# A nanobody interface on a DUF721 domain-containing protein

A lysine on one helix, with hydrophobic residues beside it, marked the binding site on this target, a DUF721 domain-containing protein from Flavobacteriales. The structures and effects reported here were predicted by a model and, however plausible, have not been checked by experiment.

Target sequence: MKRINETSSIKEVLNSFFNQKQINQGVVNSKIGIAWKKTAGNQLSKYTKDIYLKKNTLFIRVSNPMLKEEISYSKKKIIELINSELEKDIVEKIVLL

Starting nanobody: QVQLQESGGGLVQAGGSLRLSCAASGSISGILMMDWDRQAPGKQRELVATIFSNGKIKYADSVKGRFTISRDNAKNTVYLQMNSLKPEDTAVYYCNAFKLLGSSGFREYWGQGTQVTVSS

Residues are numbered sequentially along each chain, not by an antibody scheme. In the starting model, that lysine, the target's Lys77, met the binder's Met33, Asp35, Asn96, Phe98 and Glu108. Of the three binding loops, CDR1 lay against the target's Leu81, CDR2 reached toward Ser84 and Glu87, and CDR3 extended to Thr39, Gln43 and Leu44. Each step made one swap in the working design, the best found up to then, and was judged against it.

## CDR3 across the target's helices

The first step changed the binder's Asn96, which hydrogen-bonded to the target's Lys77, to Asp. The swap was expected to hurt badly and was dropped. The model could not place the variant on the target with confidence. An acid beside a lysine looks attractive, but the binder's Asp35 and Glu108 already paired with Lys77, so more negative charge may have crowded the spot.

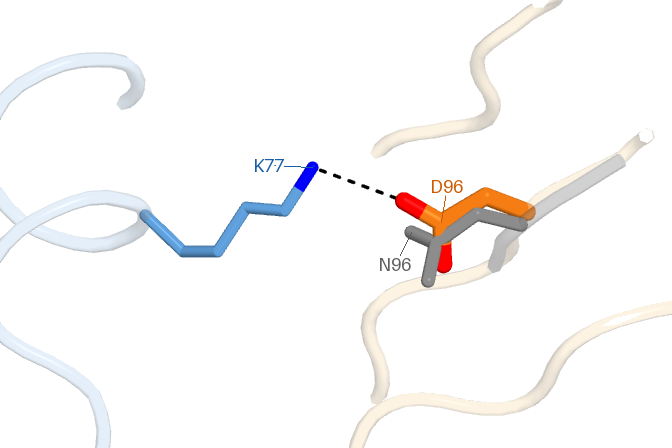
Asn96 to Asp beside the target's Lys77, with the old side chain in gray, the new one in orange and target residues in blue. Here and below, any dashes link polar atoms that lie close in one sampled model; the description keeps to bonds found in a majority of the models.

The binder's Phe106 rested on the target's Thr39, Leu44 and Ile78. Changing Phe106 to Arg put the design far behind in the prediction, and Phe stayed. No reliable binding arrangement emerged, probably because a charged group was a poor substitute for an aromatic ring on this largely nonpolar patch.

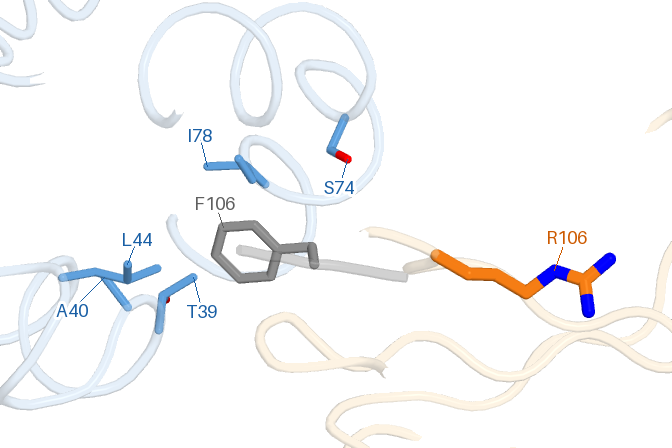
Phe106 to Arg, laid onto the earlier design's pose, with the target's Thr39, Ala40, Leu44, Ser74 and Ile78.

Next came Leu100 to Asn, at a CDR3 position that leaned on the target's Ala40. This swap came out ahead in the prediction and entered the working design. Asn100 hydrogen-bonded to the target's backbone at Thr39 and Ala40, while the binder's Phe106 gained contact with Ser74 and Glu108 settled against Lys77. A compact amide appeared to suit the end of this helix, where backbone groups are often free to accept a partner.

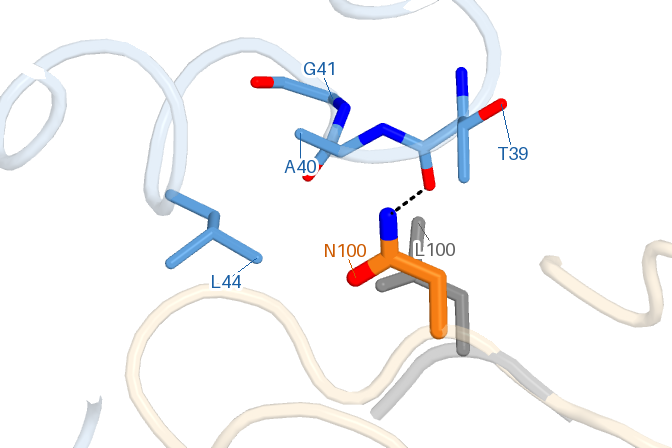
Leu100 to Asn, shown with the target's Thr39, Ala40, Gly41 and Leu44.

The binder's Gly105, which only grazed the target's Leu67, was then changed to Asp. The prediction placed the variant well behind the working design, and it was discarded. Its position on the target was uncertain. The loop may have needed glycine's backbone freedom, or a carboxylate may have been unwelcome near Leu67 and the acidic Glu70.

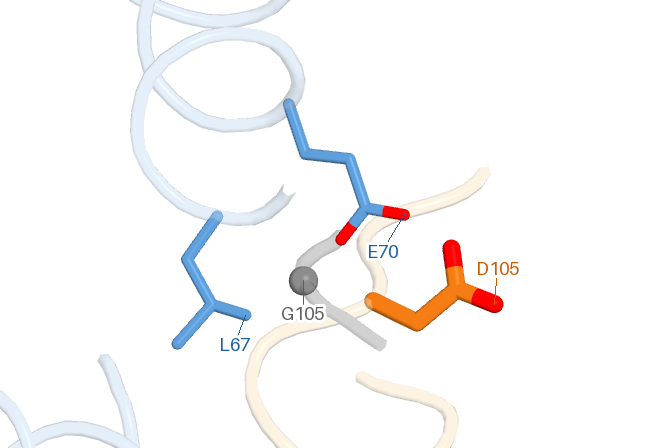
Gly105 to Asp near the target's Leu67 and Glu70.

Phe98 to Tyr added a hydroxyl to a binder ring that sat against the target's Ser74, Lys77 and Leu81. Small as it was, the swap was expected to hurt greatly, so Phe was retained. The model found no dependable fit for the variant, suggesting that the site had little room for extra bulk or polarity.

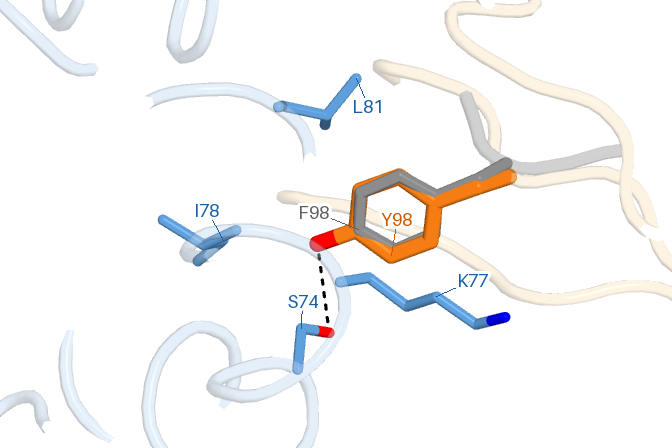
Phe98 to Tyr among the target's Ser74, Lys77, Ile78 and Leu81.

## The CDR3 tip and Gln43

The binder's Ser103 made a backbone hydrogen bond with the target's Gln43. With Ser103 changed to Asp, the design came out behind in the prediction and was set aside. Asp103 merely brushed Gln43, Leu44 and Leu67, and the hydrogen bond was gone. Because that bond involved the backbone, the new side chain had probably shifted the loop.

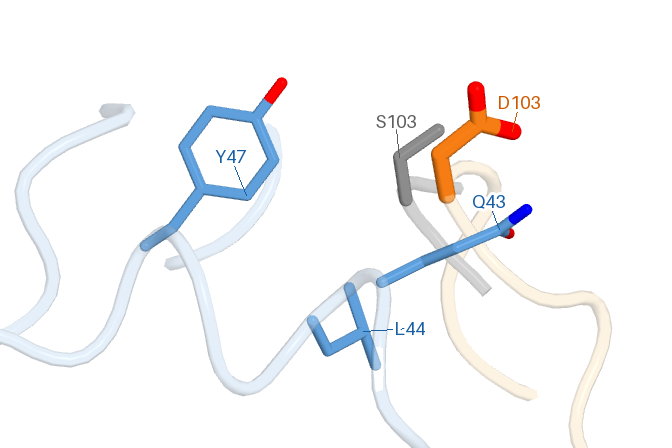
Ser103 to Asp, shown with the target's Gln43, Leu44 and Tyr47.

Its neighbour in the binder, Gly102, had only slight contact with the target's Gln43 and Leu44. Gly102 to Gln was expected to hurt and was not adopted. The new side chain lay against Gln43, but Ser103 lost its backbone hydrogen bond to that residue. Adding a side chain seemed to disturb a turn that glycine accommodated.

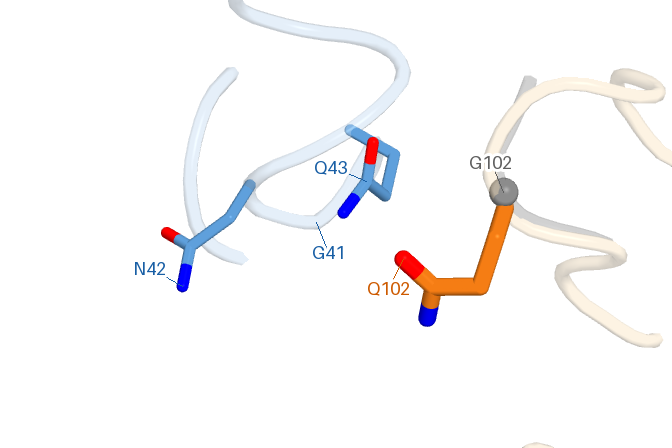
Gly102 to Gln beside the target's Gly41, Asn42 and Gln43.

## The three loops around Leu81, Ser84, Gln43 and Lys77

In CDR1, Leu32 to Val shortened a side chain that rested on the target's Leu81. The variant fell far behind in the prediction, and Leu was kept. Val32 still reached Leu81, although the binder's Phe106 lost contact with Ser74. Leucine's particular shape may have helped seat the neighbouring loop, but the contacts explained little of so large an effect.

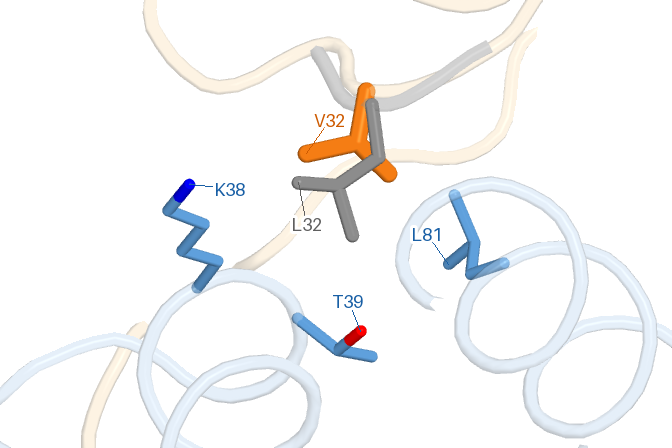
Leu32 to Val, shown with the target's Lys38, Thr39 and Leu81.

In CDR2, Lys56 lay against the target's Ser84 in the working design. Lys56 to Arg was expected to help, and it was carried forward alongside Asn100. Arg56 contacted both Ser84 and Glu87. Its longer reach and broad, positively charged end plausibly suited this acidic edge of the site.

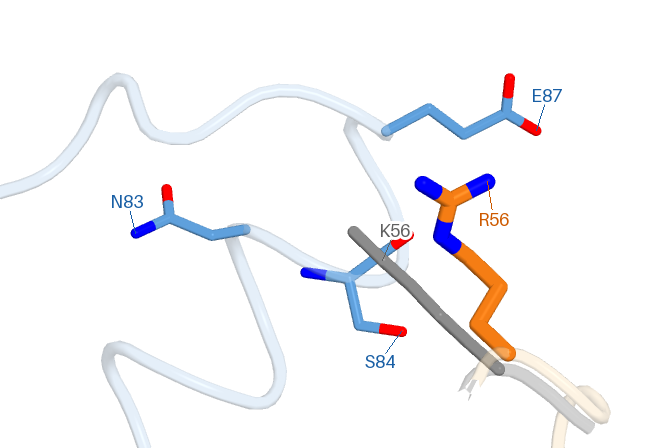
Lys56 to Arg near the target's Asn83, Ser84 and Glu87.

The next step returned to the binder's Gly102, still skimming the target's Gln43 and Leu44, and changed it to Ile. This came out behind in the prediction, leaving glycine in place. Ile102 scarcely met Gln43, and the binder's Glu108 lost its close packing against Lys77. That both polar Gln and nonpolar Ile fared worse pointed to a need for small size or flexibility.

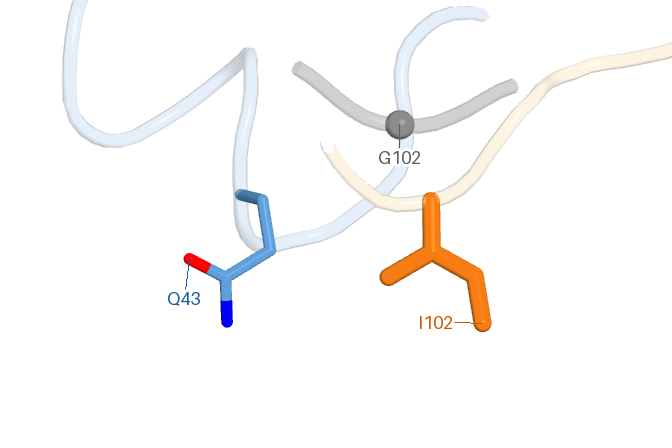
Gly102 to Ile beside the target's Gln43.

The binder's Glu108 formed a salt bridge with the target's Lys77. Shortening Glu108 to Asp moved the design ahead in the prediction, and the swap joined the working design. Asp108 kept the salt bridge without otherwise packing against the lysine. A shorter acid may have held the charge pair with less loss of flexibility, though no new contact accounted for the gain.

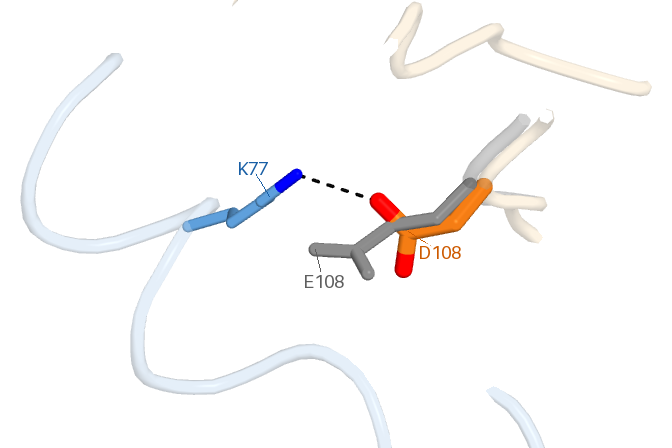
Glu108 to Asp beside the target's Lys77.

Leu32 to His placed a polar ring where the binder's leucine met the target's Leu81. The swap was expected to hurt considerably and was rejected. His32 kept contact with Leu81, lay against Thr39 and hydrogen-bonded to its backbone. However, the binder's Asn54 lost a hydrogen bond to Glu85, and Phe106 again left Ser74. As with Val, a different shape here appeared to unsettle other parts of the interface.

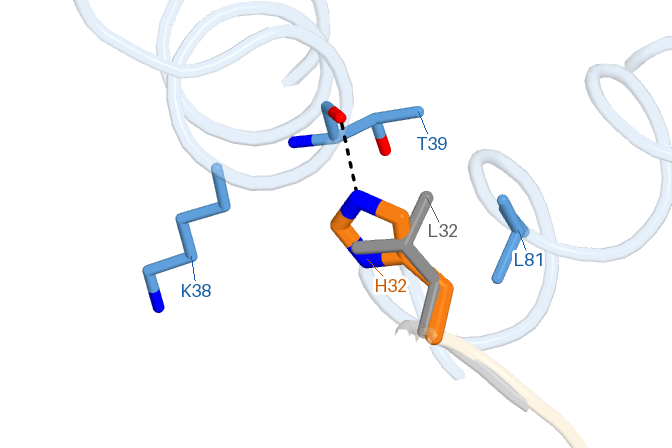
Leu32 to His, shown with the target's Lys38, Thr39 and Leu81.

By this point the binder's Arg56 also hydrogen-bonded to the backbone of the target's Ser84, while resting on Ser84 and Glu87. Reversing its charge, Arg56 to Asp, left the variant far behind in the prediction, so Arg remained. The complex could not be modelled with confidence. Asp could not donate that hydrogen bond and was probably repelled by the target's Glu85 and Glu87.

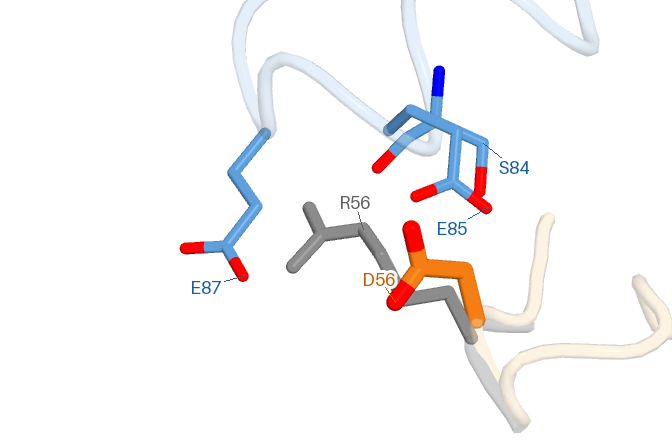
Arg56 to Asp, laid onto the earlier design's pose, with the target's Ser84, Glu85 and Glu87.

## CDR3 from Leu67 to Lys77

Ser104 to Gly removed a binder side chain that made only glancing contact with the target's Leu67 and Glu70. The two designs came out about level in the prediction, and Ser was left in place. Gly104 lightly touched the same residues, along with Gln43 and Leu44. The serine side chain apparently contributed little.

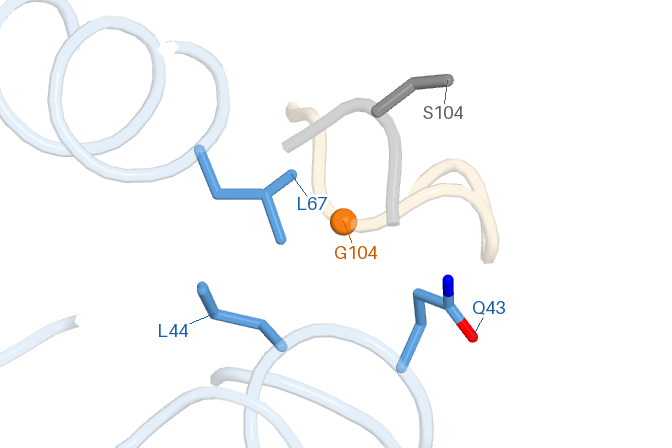
Ser104 to Gly near the target's Gln43, Leu44 and Leu67.

Phe98 to Trp enlarged the binder ring seated on the target's Ser74, Lys77 and Leu81. It was expected to hurt a great deal and was not kept. Trp98 hydrogen-bonded to Ser74 and lay against Ser74, Lys77 and Ile78, but no longer against Leu81. Together with the Tyr result, this suggested a space sized for phenylalanine, where a new hydrogen bond could not offset a poorer fit.

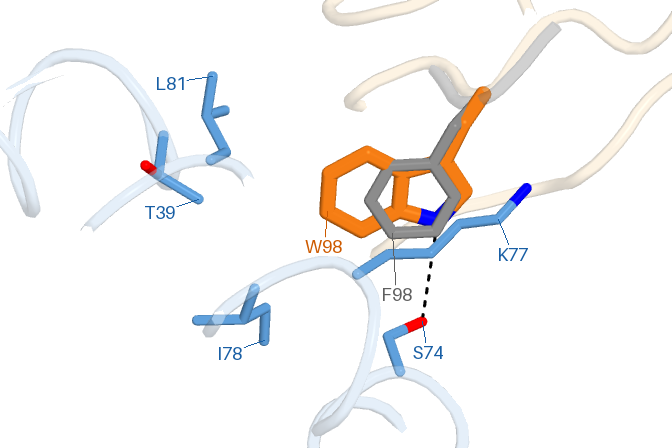
Phe98 to Trp among the target's Thr39, Ser74, Lys77, Ile78 and Leu81.

The binder's Asn100, hydrogen-bonded to the target's backbone at Thr39 and Ala40, was changed to Tyr. The variant came out far behind in the prediction, and Asn was retained. Tyr100 rested on Ala40 and Leu44 and hydrogen-bonded to their backbone, and the binder's Lys58 regained a salt bridge with Asp89 seen in the starting model. Phe106, however, lost contact with Thr39. Backbone bonds alone were evidently not enough, and the large ring may have displaced Phe106.

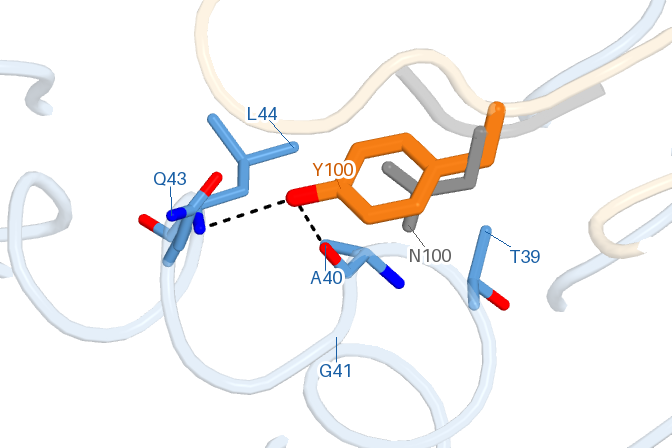
Asn100 to Tyr, shown with the target's Thr39, Ala40, Gly41, Gln43 and Leu44.

Asn96 to Asp was tried again, now with Asn100, Arg56 and Asp108 in the binder and with Asn96 still hydrogen-bonded to the target's Lys77. Once more it was expected to hurt badly, and it was dropped. This time Asp96 formed a salt bridge with Lys77. The bridge may not have repaid the cost of shedding water from another carboxylate and placing it near the binder's Asp35 and Asp108.

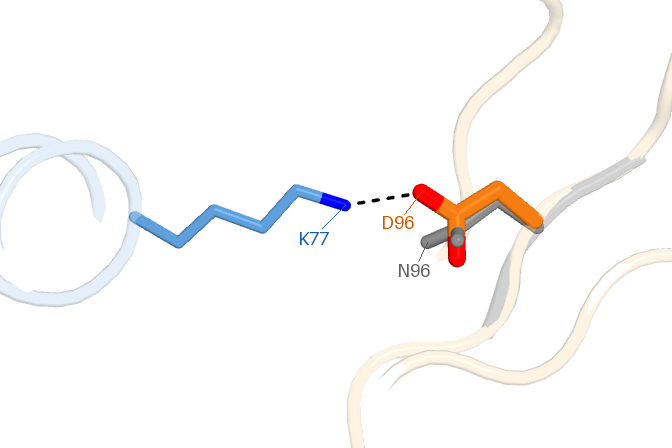
Asn96 to Asp in the later working design, beside the target's Lys77.

## The resulting interface

The best design carried Leu100 to Asn, Lys56 to Arg and Glu108 to Asp. It came out far ahead of the starting nanobody in the prediction, and its interface was modelled with confidence.

Final nanobody: QVQLQESGGGLVQAGGSLRLSCAASGSISGILMMDWDRQAPGKQRELVATIFSNGRIKYADSVKGRFTISRDNAKNTVYLQMNSLKPEDTAVYYCNAFKNLGSSGFRDYWGQGTQVTVSS

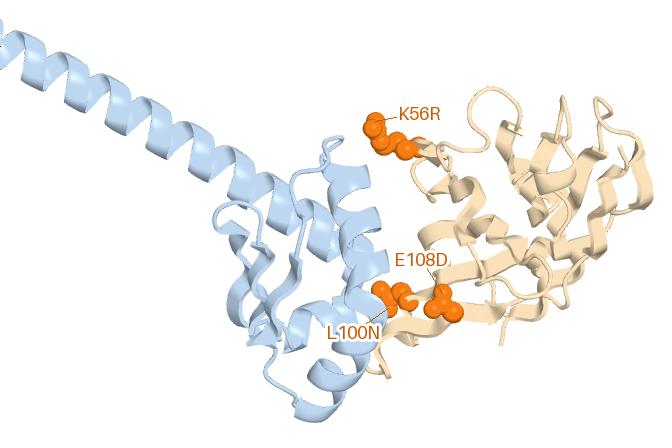
The whole final complex, with the target in pale blue, the binder in pale orange and the side chains that differ from the start as orange spheres.

The predictions favored surrounding the target's Lys77 with salt bridges from Asp35 and a short acid at binder position 108, plus a neutral amide at 96. Beside it, they favored a closely fitted hydrophobic core: the binder's Leu32 and Phe98 on the target's Leu81, and Phe106 on Thr39, Leu44, Ser74 and Ile78. The binder's Met33 and Phe52 also covered Leu81, and Asn54 hydrogen-bonded to Ser84 and Glu85, but these positions, like Asp35, were never varied.

At the edges, the predictions favored a compact polar residue at binder position 100 for the target's backbone at Thr39 and Ala40, and arginine at 56 for Ser84 and Glu87. The CDR3 tip did best with small residues: Gly102, Ser103, Gly105, and either Ser or Gly at 104. The changes to avoid, by these predictions, were Asp at 56, 96, 103 or 105, a positive charge at 106, larger rings at 98, bulk at 100 or 102, and Val or His at 32. New hydrogen bonds or salt bridges did not by themselves make a design better, particularly when existing contacts were lost.